# Fitting a nanobody to a bacterial repeat protein

How does a compact binder hold on to a long row of strands? The target, a bacterial repeat domain-containing protein from Bacteroidota, presents recurring phenylalanines, prolines and tyrosines alongside charged side chains and exposed backbone. A nanobody must cover the oily patches while satisfying the polar groups between them.

Target sequence: MADTYRIGKDGVKVTFPSSGYTYREGKDGRVVAFPSSGYTYREGKNGRVVAFPSSGYTYREGKDGKVVAFPSSGYTYREGKDGRVIAFPSSGHTYREGKDGRVVAFPSSGYTYREGKDGRVVAFPSSGYTYKENKSGRIVAKKL

Starting nanobody: EVQLVESGGGLVQAGGSLRLSCVASGITIFLNNMAWYRQPPGNERDWVATIFFDKITYADSVKGRFTVSRDNAKNTLYLQMNSLEPEDTATYYCWDQDNNIWGQGTLVTVSS

Predicted complex (target, then binder):
């Protein structure tokens, strides 16, 4: 299958399969591409369209105005002080909130996390990765 | 805020196989519109496959040879590449469309 693209008013190029997909542009100027059938969408107060399967899913809107969709069962969510919702599996996962107010979720075992000077939590597997703090104070992970 | 780290690239003979991984921080991979792209030497990035919830779609050039999967317990996206051809030589990237974030890529070289 060939690909096609649209460029939203925000200037971001969104590439997607040329058939079986459709797209919408939110008030924020961002194009969102998603399968033509079996999917629905919502636009949050932030003007961003979020698409998700038509059944078996629910959604929440954070204080940041962004919609987050996730399966109706087996998932939970948290809203950080930054007003962002993040959804993750109800079991086998944990979360941390950085000083930036953002929640980051990750698997409960086999993972470690770091917080950079930018207040952002970054979590990757406990082995096979190196962590370095760049000049912006962000933790960047690389595979060994 | 979102980080994507690809790995698993390397040198392989034609007809061989490789599995690429993309581990994410800052998103739940299952809930994001994710894709694999590749950039052959000296060329633009080419679409390889898209995975969005339960819908997976492949480019014709890789259909039947490549398989996308996820391990949600490890928050990891995979690309299984079989029956590799020299034309598959490229740097492979995972892309989070929702956040417009790319990984740094992993190089795959297929020798004849």
């Amino acid at each position: 299958m060939a690909d096609t693209y649209r460029i939203g008013k925000d200037g971001v190029k969104v590439t997607f399969p040329s058939s079986g997909y459709t797209y919408r542009e939110g008030k924020d100027g961002r194009v969102v591409a998603f399968p033509s059938s079996g999917y629905t969408y919502r636009e949050g107060k932030n003007g961003r369209v979020v698409a998700f399967p038509s059944s078996g899913y629910t959604y929440r809107e954070g204080k940041d105005g962004k919609v987050v969709a996730f399966p109706s069962s087996g998932y939970t969510y948290r809203e950080g002080k930054d007003g962002r919702v993040i959804a993750f599996p109800s079991s086998g996962h944990t979360y941390r909130e950085g000083k930036d107010g953002r929640v980051v979720a990750f698997p409960s075992s086999g993972y470690t996390y770091r917080e950079g000077k930018d207040g952002r939590v970054v979590a990757f597997p406990s082995s096979g990765y190196t962590y370095k703090e760049n000049k912006s104070g962000r933790i960047v992970a690389k595979k060994l | 805020e979102v980080q994507l780290v690809e790995s698993g690239g390397g040198l392989v003979q034609a007809g061989g196989s490789l599995r690429l991984s993309c581990v994410a921080s800052g998103i739940t991979i299952f809930l994001n519109n994710m894709a694999w792209y590749r950039q052959p030497p000296g060329n633009e990035r080419d679409w390889v496959a898209t995975i969005f919830f339960d819908k997976i779609t492949y480019a014709d050039s890789v259909k039947g040879r490549f398989t996308v999967s996820r391990d949600n317990a490890k928050n990891t996206l995979y690309l299984q590449m079989n029956s590799l051809e020299p034309e598959d030589t490229a740097t492979y990237y995972c892309w989070d469309q929702d956040n417009n974030i790319w990984g740094q890529g992993t190089l795959v070289t297929v020798s004849s």

All structures and shifts in binding described here are computed, and none is measured. Numbering is sequential along each chain, not an antibody scheme. Every change is in the binder, and each variant is built from and compared with the reference, the best design so far.

## Variant 1

Q: Would Thr50Asn/Asp54Tyr strengthen the predicted grip?

A: No, predicted binding stays roughly where it was. In CDR2, Asn50 rests against target Pro17, which threonine only grazed, while Tyr54 merely brushes target Tyr39 and Tyr57. The starting design remains the reference.

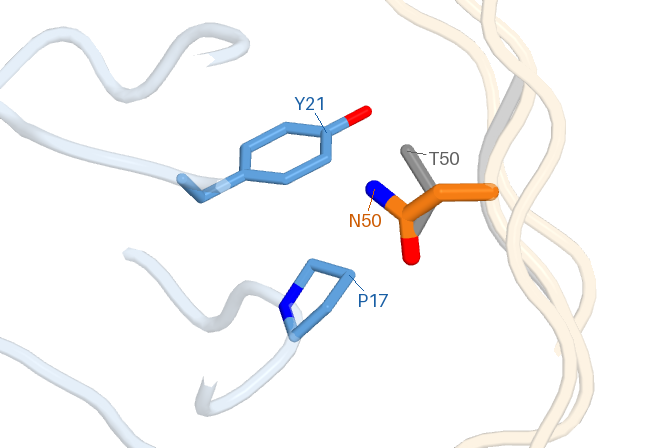
Thr50Asn near target Pro17 and Tyr21, with the old side chain gray, the new one orange and target residues blue. Each close-up shows one of several predicted models, with close polar atoms joined by dashes; some don't hold up in repeat predictions, and the text doesn't count them.

## Variant 2

Q: After Phe52Leu/Asp54Tyr/Asn99His, how well is the binder expected to bind?

A: Probably better than before. Leu52 gives up target Pro35 and Ala51 but keeps Phe34, Tyr39 and a backbone hydrogen bond to Tyr39. Tyr54 now lies against target Tyr57, and His99 in CDR3 hydrogen-bonds to target Lys66, which asparagine only skimmed. These additions may outweigh the losses, though no change is isolated. This becomes the reference.

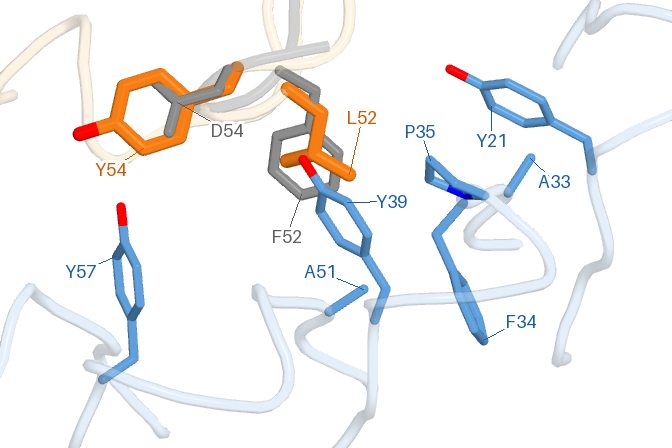
Phe52Leu/Asp54Tyr among target Phe34, Pro35, Tyr39 and Tyr57.

## Variant 3

Q: True or false: Tyr54Thr/Thr57Leu strengthens predicted binding.

A: False; it gets much weaker in the model. Thr54 loses the ring contact with target Tyr57. Leu57 still touches target Pro17 and Tyr21 but lacks the hydroxyl that bonded to Tyr21. Binder Gln3, in the framework, also loses contacts, suggesting a wider disturbance. The reference stays.

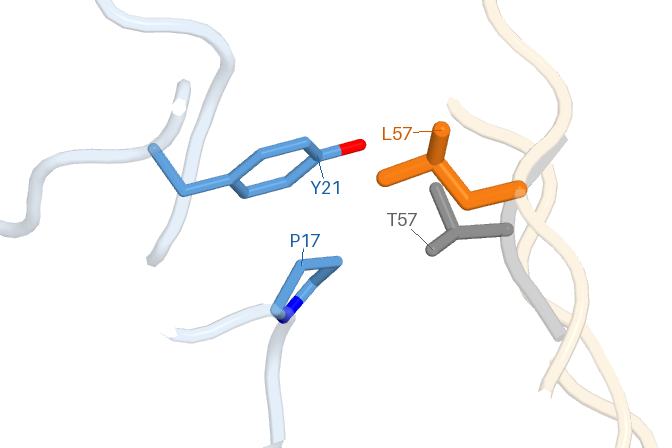
Thr57Leu beside target Pro17 and Tyr21.

## Variant 4

Q: Is Trp95Ser/Asn100Val predicted to bind better, worse or the same as the reference?

A: Worse. In CDR3, Trp95 covers target Val12, whereas little serine makes no lasting contact. Position 100 only skims target Val12 and Arg30 either way, so lost hydrophobic cover is a plausible cause. Neither change is kept.

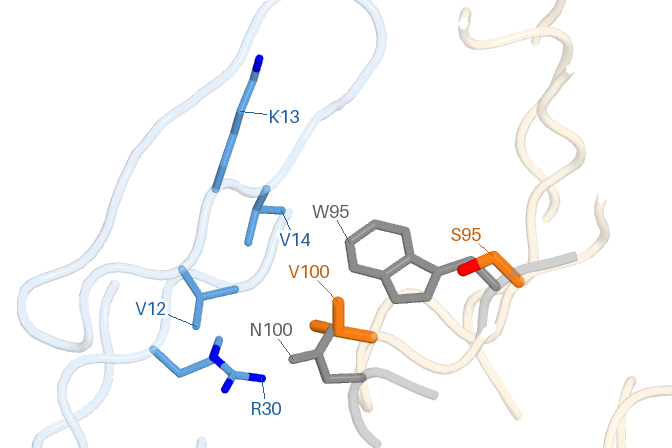
Trp95Ser/Asn100Val near target Val12, Val14 and Arg30.

## Variant 5

Q: Would Thr50Asn/His99Asn tighten the modelled grip?

A: Yes, predicted binding strengthens. Asn50 hydrogen-bonds to the backbone of target Thr15, which threonine hardly reached, and Asn99 preserves the bond to target Lys66. Binder Thr57 loses its bond to target Tyr21. Asn50 made no Thr15 bond in variant 1, so its value may depend on its surroundings. Both changes enter the reference.

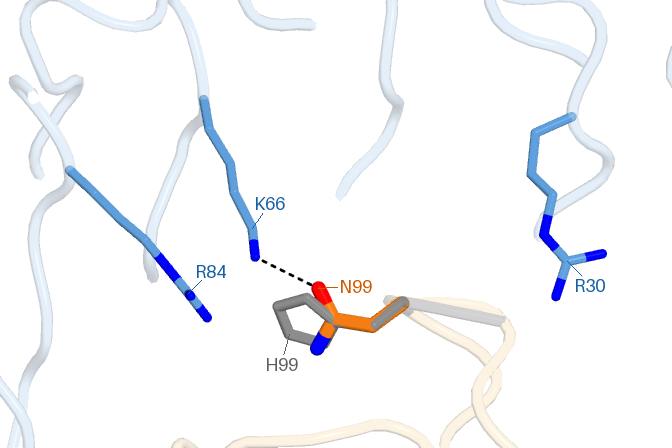
His99Asn near target Arg30, Lys66 and Arg84.

## Variant 6

Q: After Leu52Ile/Lys55His, what binding should we expect?

A: Probably better than before. Ile52 trades target Phe34 for Pro35 and Ala51, retaining both its contact and its backbone bond with Tyr39. His55 meets target Pro35 and Tyr39, as lysine did. Branched isoleucine and a flat ring may fit this patch more snugly, but their contributions cannot be separated. This is the new reference.

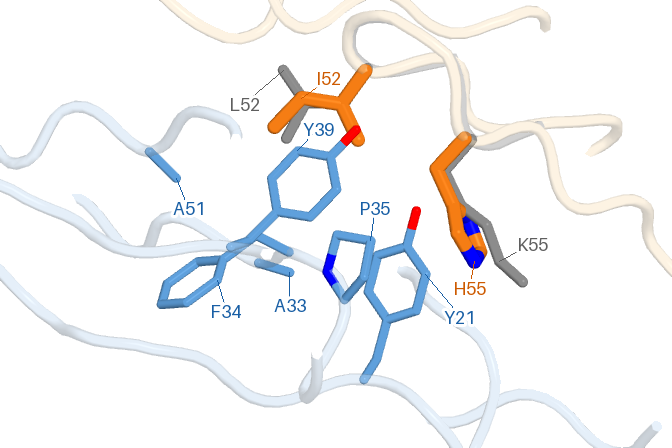
Leu52Ile/Lys55His around target Phe34, Pro35, Tyr39 and Ala51.

## Variant 7

Q: True or false: Gly26Tyr/Thr28Asp/Leu31Met improves computed binding.

A: False; computed binding falls sharply. In CDR1, Asp28 loses threonine's hydrogen bond to the backbone of target Ala87. Met31 keeps leucine's target partners, Phe70, Tyr75 and Ala87, and Tyr26, like glycine, makes only glancing contact. Binder Gln3 loses its bonds to the backbone of target Ile139 and Ala141, so strand anchoring seems to suffer. The reference stands.

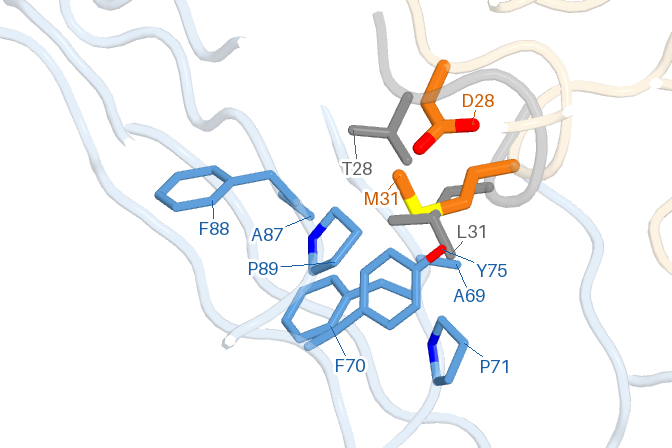
Thr28Asp/Leu31Met near target Phe70, Tyr75 and Ala87.

## Variant 8

Q: Does Leu31Tyr/Ile52Val/Phe53Arg come out better, worse or the same in predicted binding?

A: Far worse. The model cannot place this binder reliably, so its new contacts are unknown. Three hydrophobic contact residues change together, including Phe53, which in the reference lies against target Phe52, Pro53 and Tyr57. All three changes are dropped.

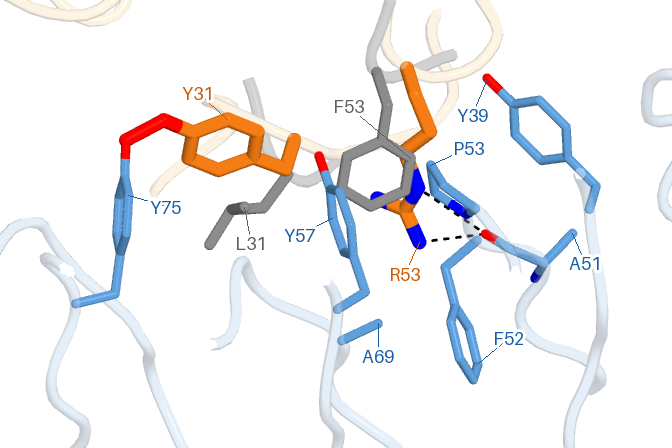
Leu31Tyr/Phe53Arg with target Phe52, Pro53, Tyr57 and Tyr75.

## Variant 9

Q: Would Asp98Glu/Asn99Phe give a firmer predicted hold?

A: No, the predicted hold weakens greatly. Glu98 retains the backbone hydrogen bond to target Arg48. Phe99 cannot replace asparagine's bond to target Lys66 and only brushes target Arg84; an oily ring probably suits this basic patch poorly. The reference is unchanged.

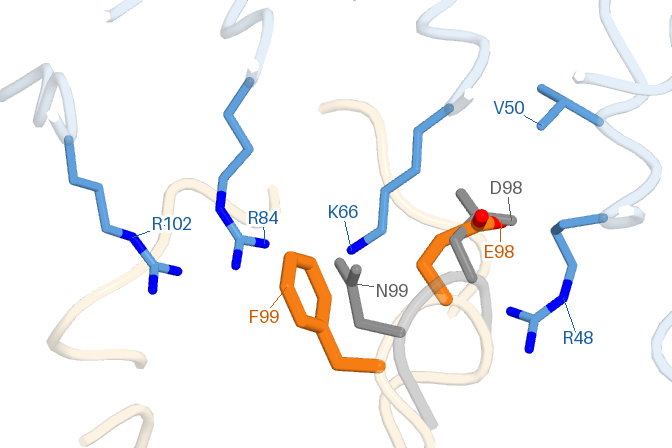
Asp98Glu/Asn99Phe near target Arg48, Lys66 and Arg84.

## Variant 10

Q: After Gly26Ala/Leu31Thr, how well does the binder bind in the model?

A: Probably less well than before. Shorter, more polar Thr31 only grazes target Phe70, Tyr75 and Ala87, where leucine nestles. Ala26 adds little contact, and neighbouring binder Ser25 loses its bond to the backbone of target Ala123. Either loss could matter. The reference stays.

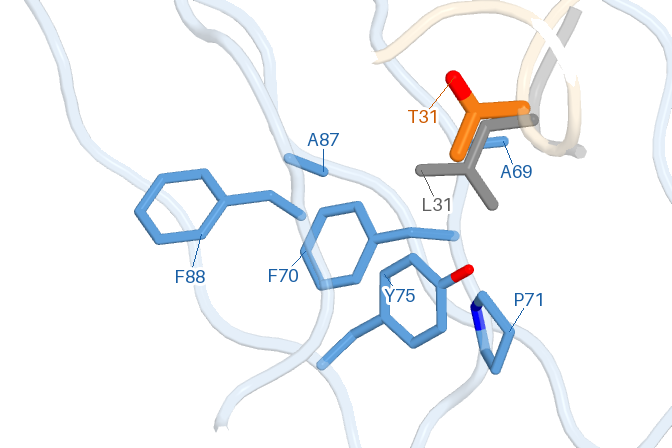
Leu31Thr beside target Phe70, Tyr75 and Ala87.

## Variant 11

Q: True or false: Phe53Asp/Asn99Tyr strengthens predicted binding.

A: False; the prediction is much weaker, with no dependable docking arrangement. Aspartate would bring charge to the aromatic patch around target Phe52, and bulky tyrosine replaces the partner of target Lys66. These remain possible explanations only, and neither change is kept.

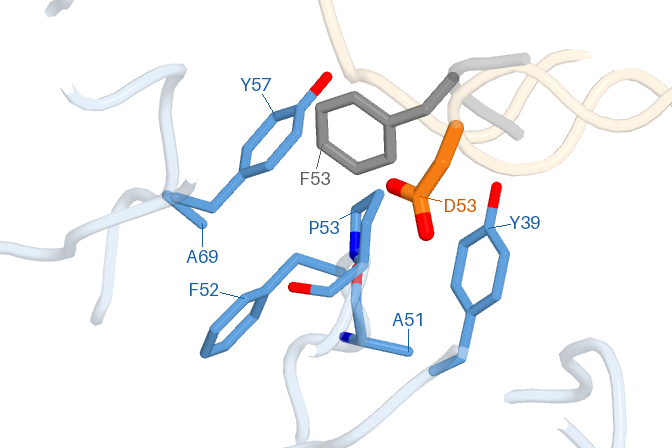
Phe53Asp near target Phe52, Pro53 and Tyr57, with the variant laid onto the earlier design's pose.

## Variant 12

Q: Is Phe30Asn/His55Pro/Thr57Ile expected to bind better, worse or the same?

A: Much worse, and its placement is uncertain. It removes the rings that meet target Pro71 (Phe30) and target Pro35 and Tyr39 (His55), and alters the contact with target Pro17 and Tyr21 (Thr57). Proline might also distort CDR2. The reference holds.

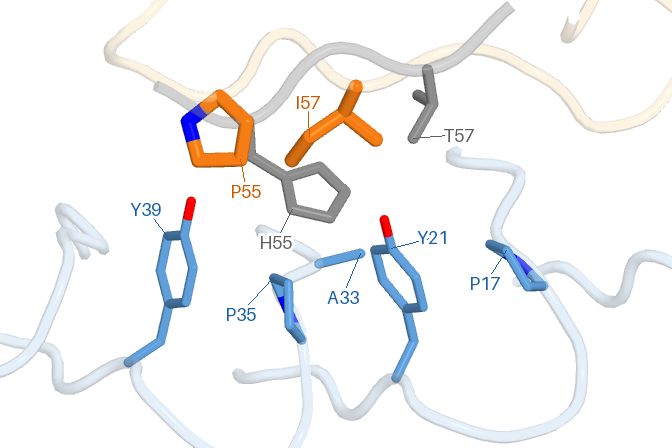
His55Pro/Thr57Ile near target Pro17, Tyr21, Pro35 and Tyr39.

## Variant 13

Q: Would Ile52Leu/Phe53Arg strengthen the computed grip?

A: No, the computed grip weakens. Leu52 returns to target Phe34, leaving Pro35 and Ala51. Arg53 still meets target Pro53 and Tyr57, even hydrogen-bonding to the latter, but loses target Phe52. The new bond apparently does not repay the lost nonpolar contacts. Both changes are set aside.

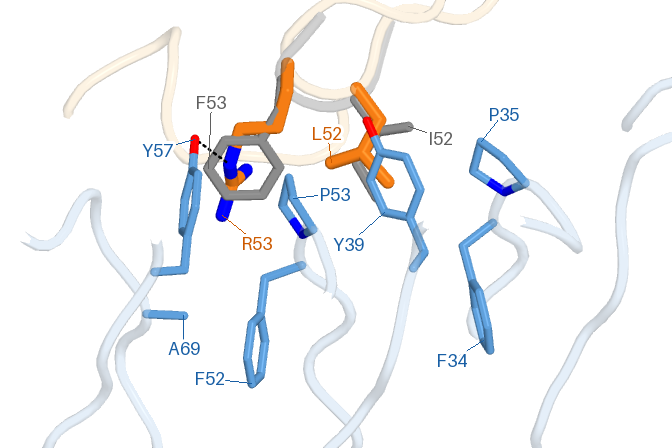
Ile52Leu/Phe53Arg among target Phe34, Tyr39, Phe52 and Tyr57.

## Variant 14

Q: After Phe53Ser/Asn99Gln, how does predicted binding compare?

A: It is probably far weaker than before, and no trustworthy binding position emerges. Serine is likely too small to cover target Phe52, Pro53 and Tyr57. Glutamine keeps an amide but lengthens it, with unknown effect on the bond to target Lys66. The reference stays.

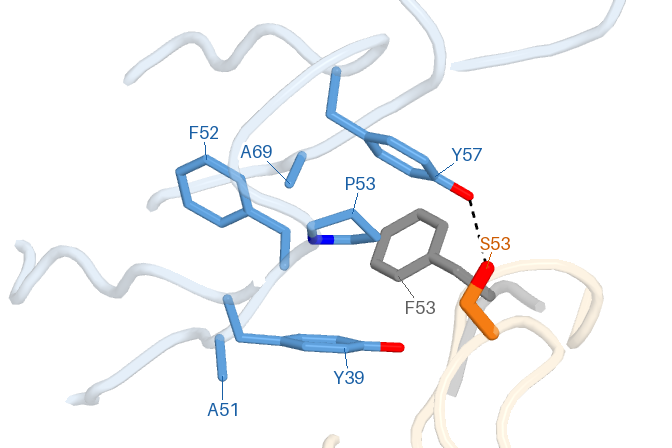
Phe53Ser facing target Phe52, Pro53 and Tyr57.

## Variant 15

Q: True or false: Leu31Pro/Asn99Phe improves modelled binding.

A: False; modelled binding drops steeply, leaving the binder's position unresolved. Proline could bend CDR1 away from target Phe70 and Tyr75, while phenylalanine again offers target Lys66 no hydrogen bond. Neither change is carried forward.

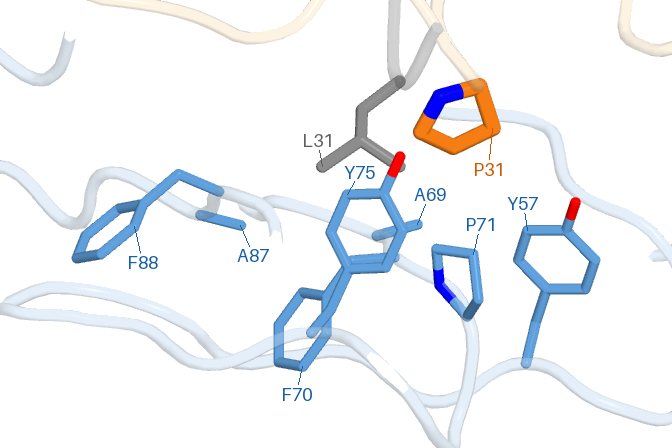
Leu31Pro near target Phe70, Tyr75 and Ala87.

## What this target wants

The best design is variant 6, carrying Thr50Asn/Phe52Ile/Asp54Tyr/Lys55His relative to the start. Its predicted binding is far better, and its interface is modelled with confidence.

Final nanobody: EVQLVESGGGLVQAGGSLRLSCVASGITIFLNNMAWYRQPPGNERDWVANIIFYHITYADSVKGRFTVSRDNAKNTLYLQMNSLEPEDTATYYCWDQDNNIWGQGTLVTVSS

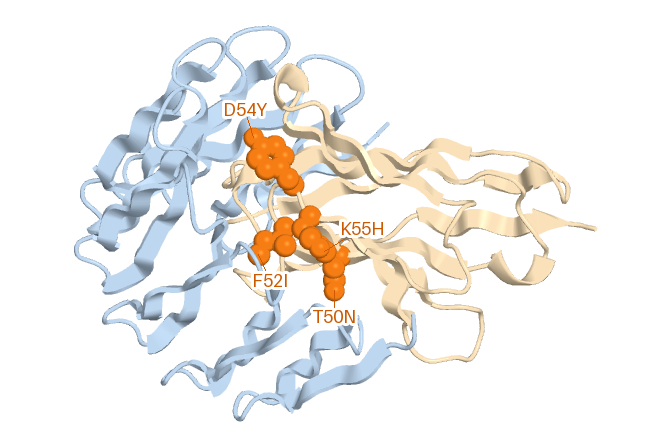
The final complex, with the target pale blue, the binder pale orange and side chains that differ from the start as orange spheres.

The predictions favor hydrophobic side chains against the target's repeated aromatic and proline patches: binder Leu31 at target Phe70 and Tyr75, Ile52 at Pro35 and Tyr39, and Phe53 at Phe52, Pro53 and Tyr57. Binder Trp95 covers target Val12. The best design also has rings at binder positions 30, 54 and 55, although Tyr54 shows no firm final contact.

Between these patches, the predictions favor compact polar groups. Binder Gln3, Ser25, Thr28, Asn33 and Asn50 bond to target backbone, while Asn99 bonds to target Lys66. Framework Val5 and Val23 extend the interface onto target Phe124 and Tyr129.

The computed results argue against small or charged residues at binder position 53, replacing Leu31 or Trp95, phenylalanine or tyrosine at 99, and proline at 31 or 55. Because every variant combines changes, these preferences are inferences rather than isolated effects.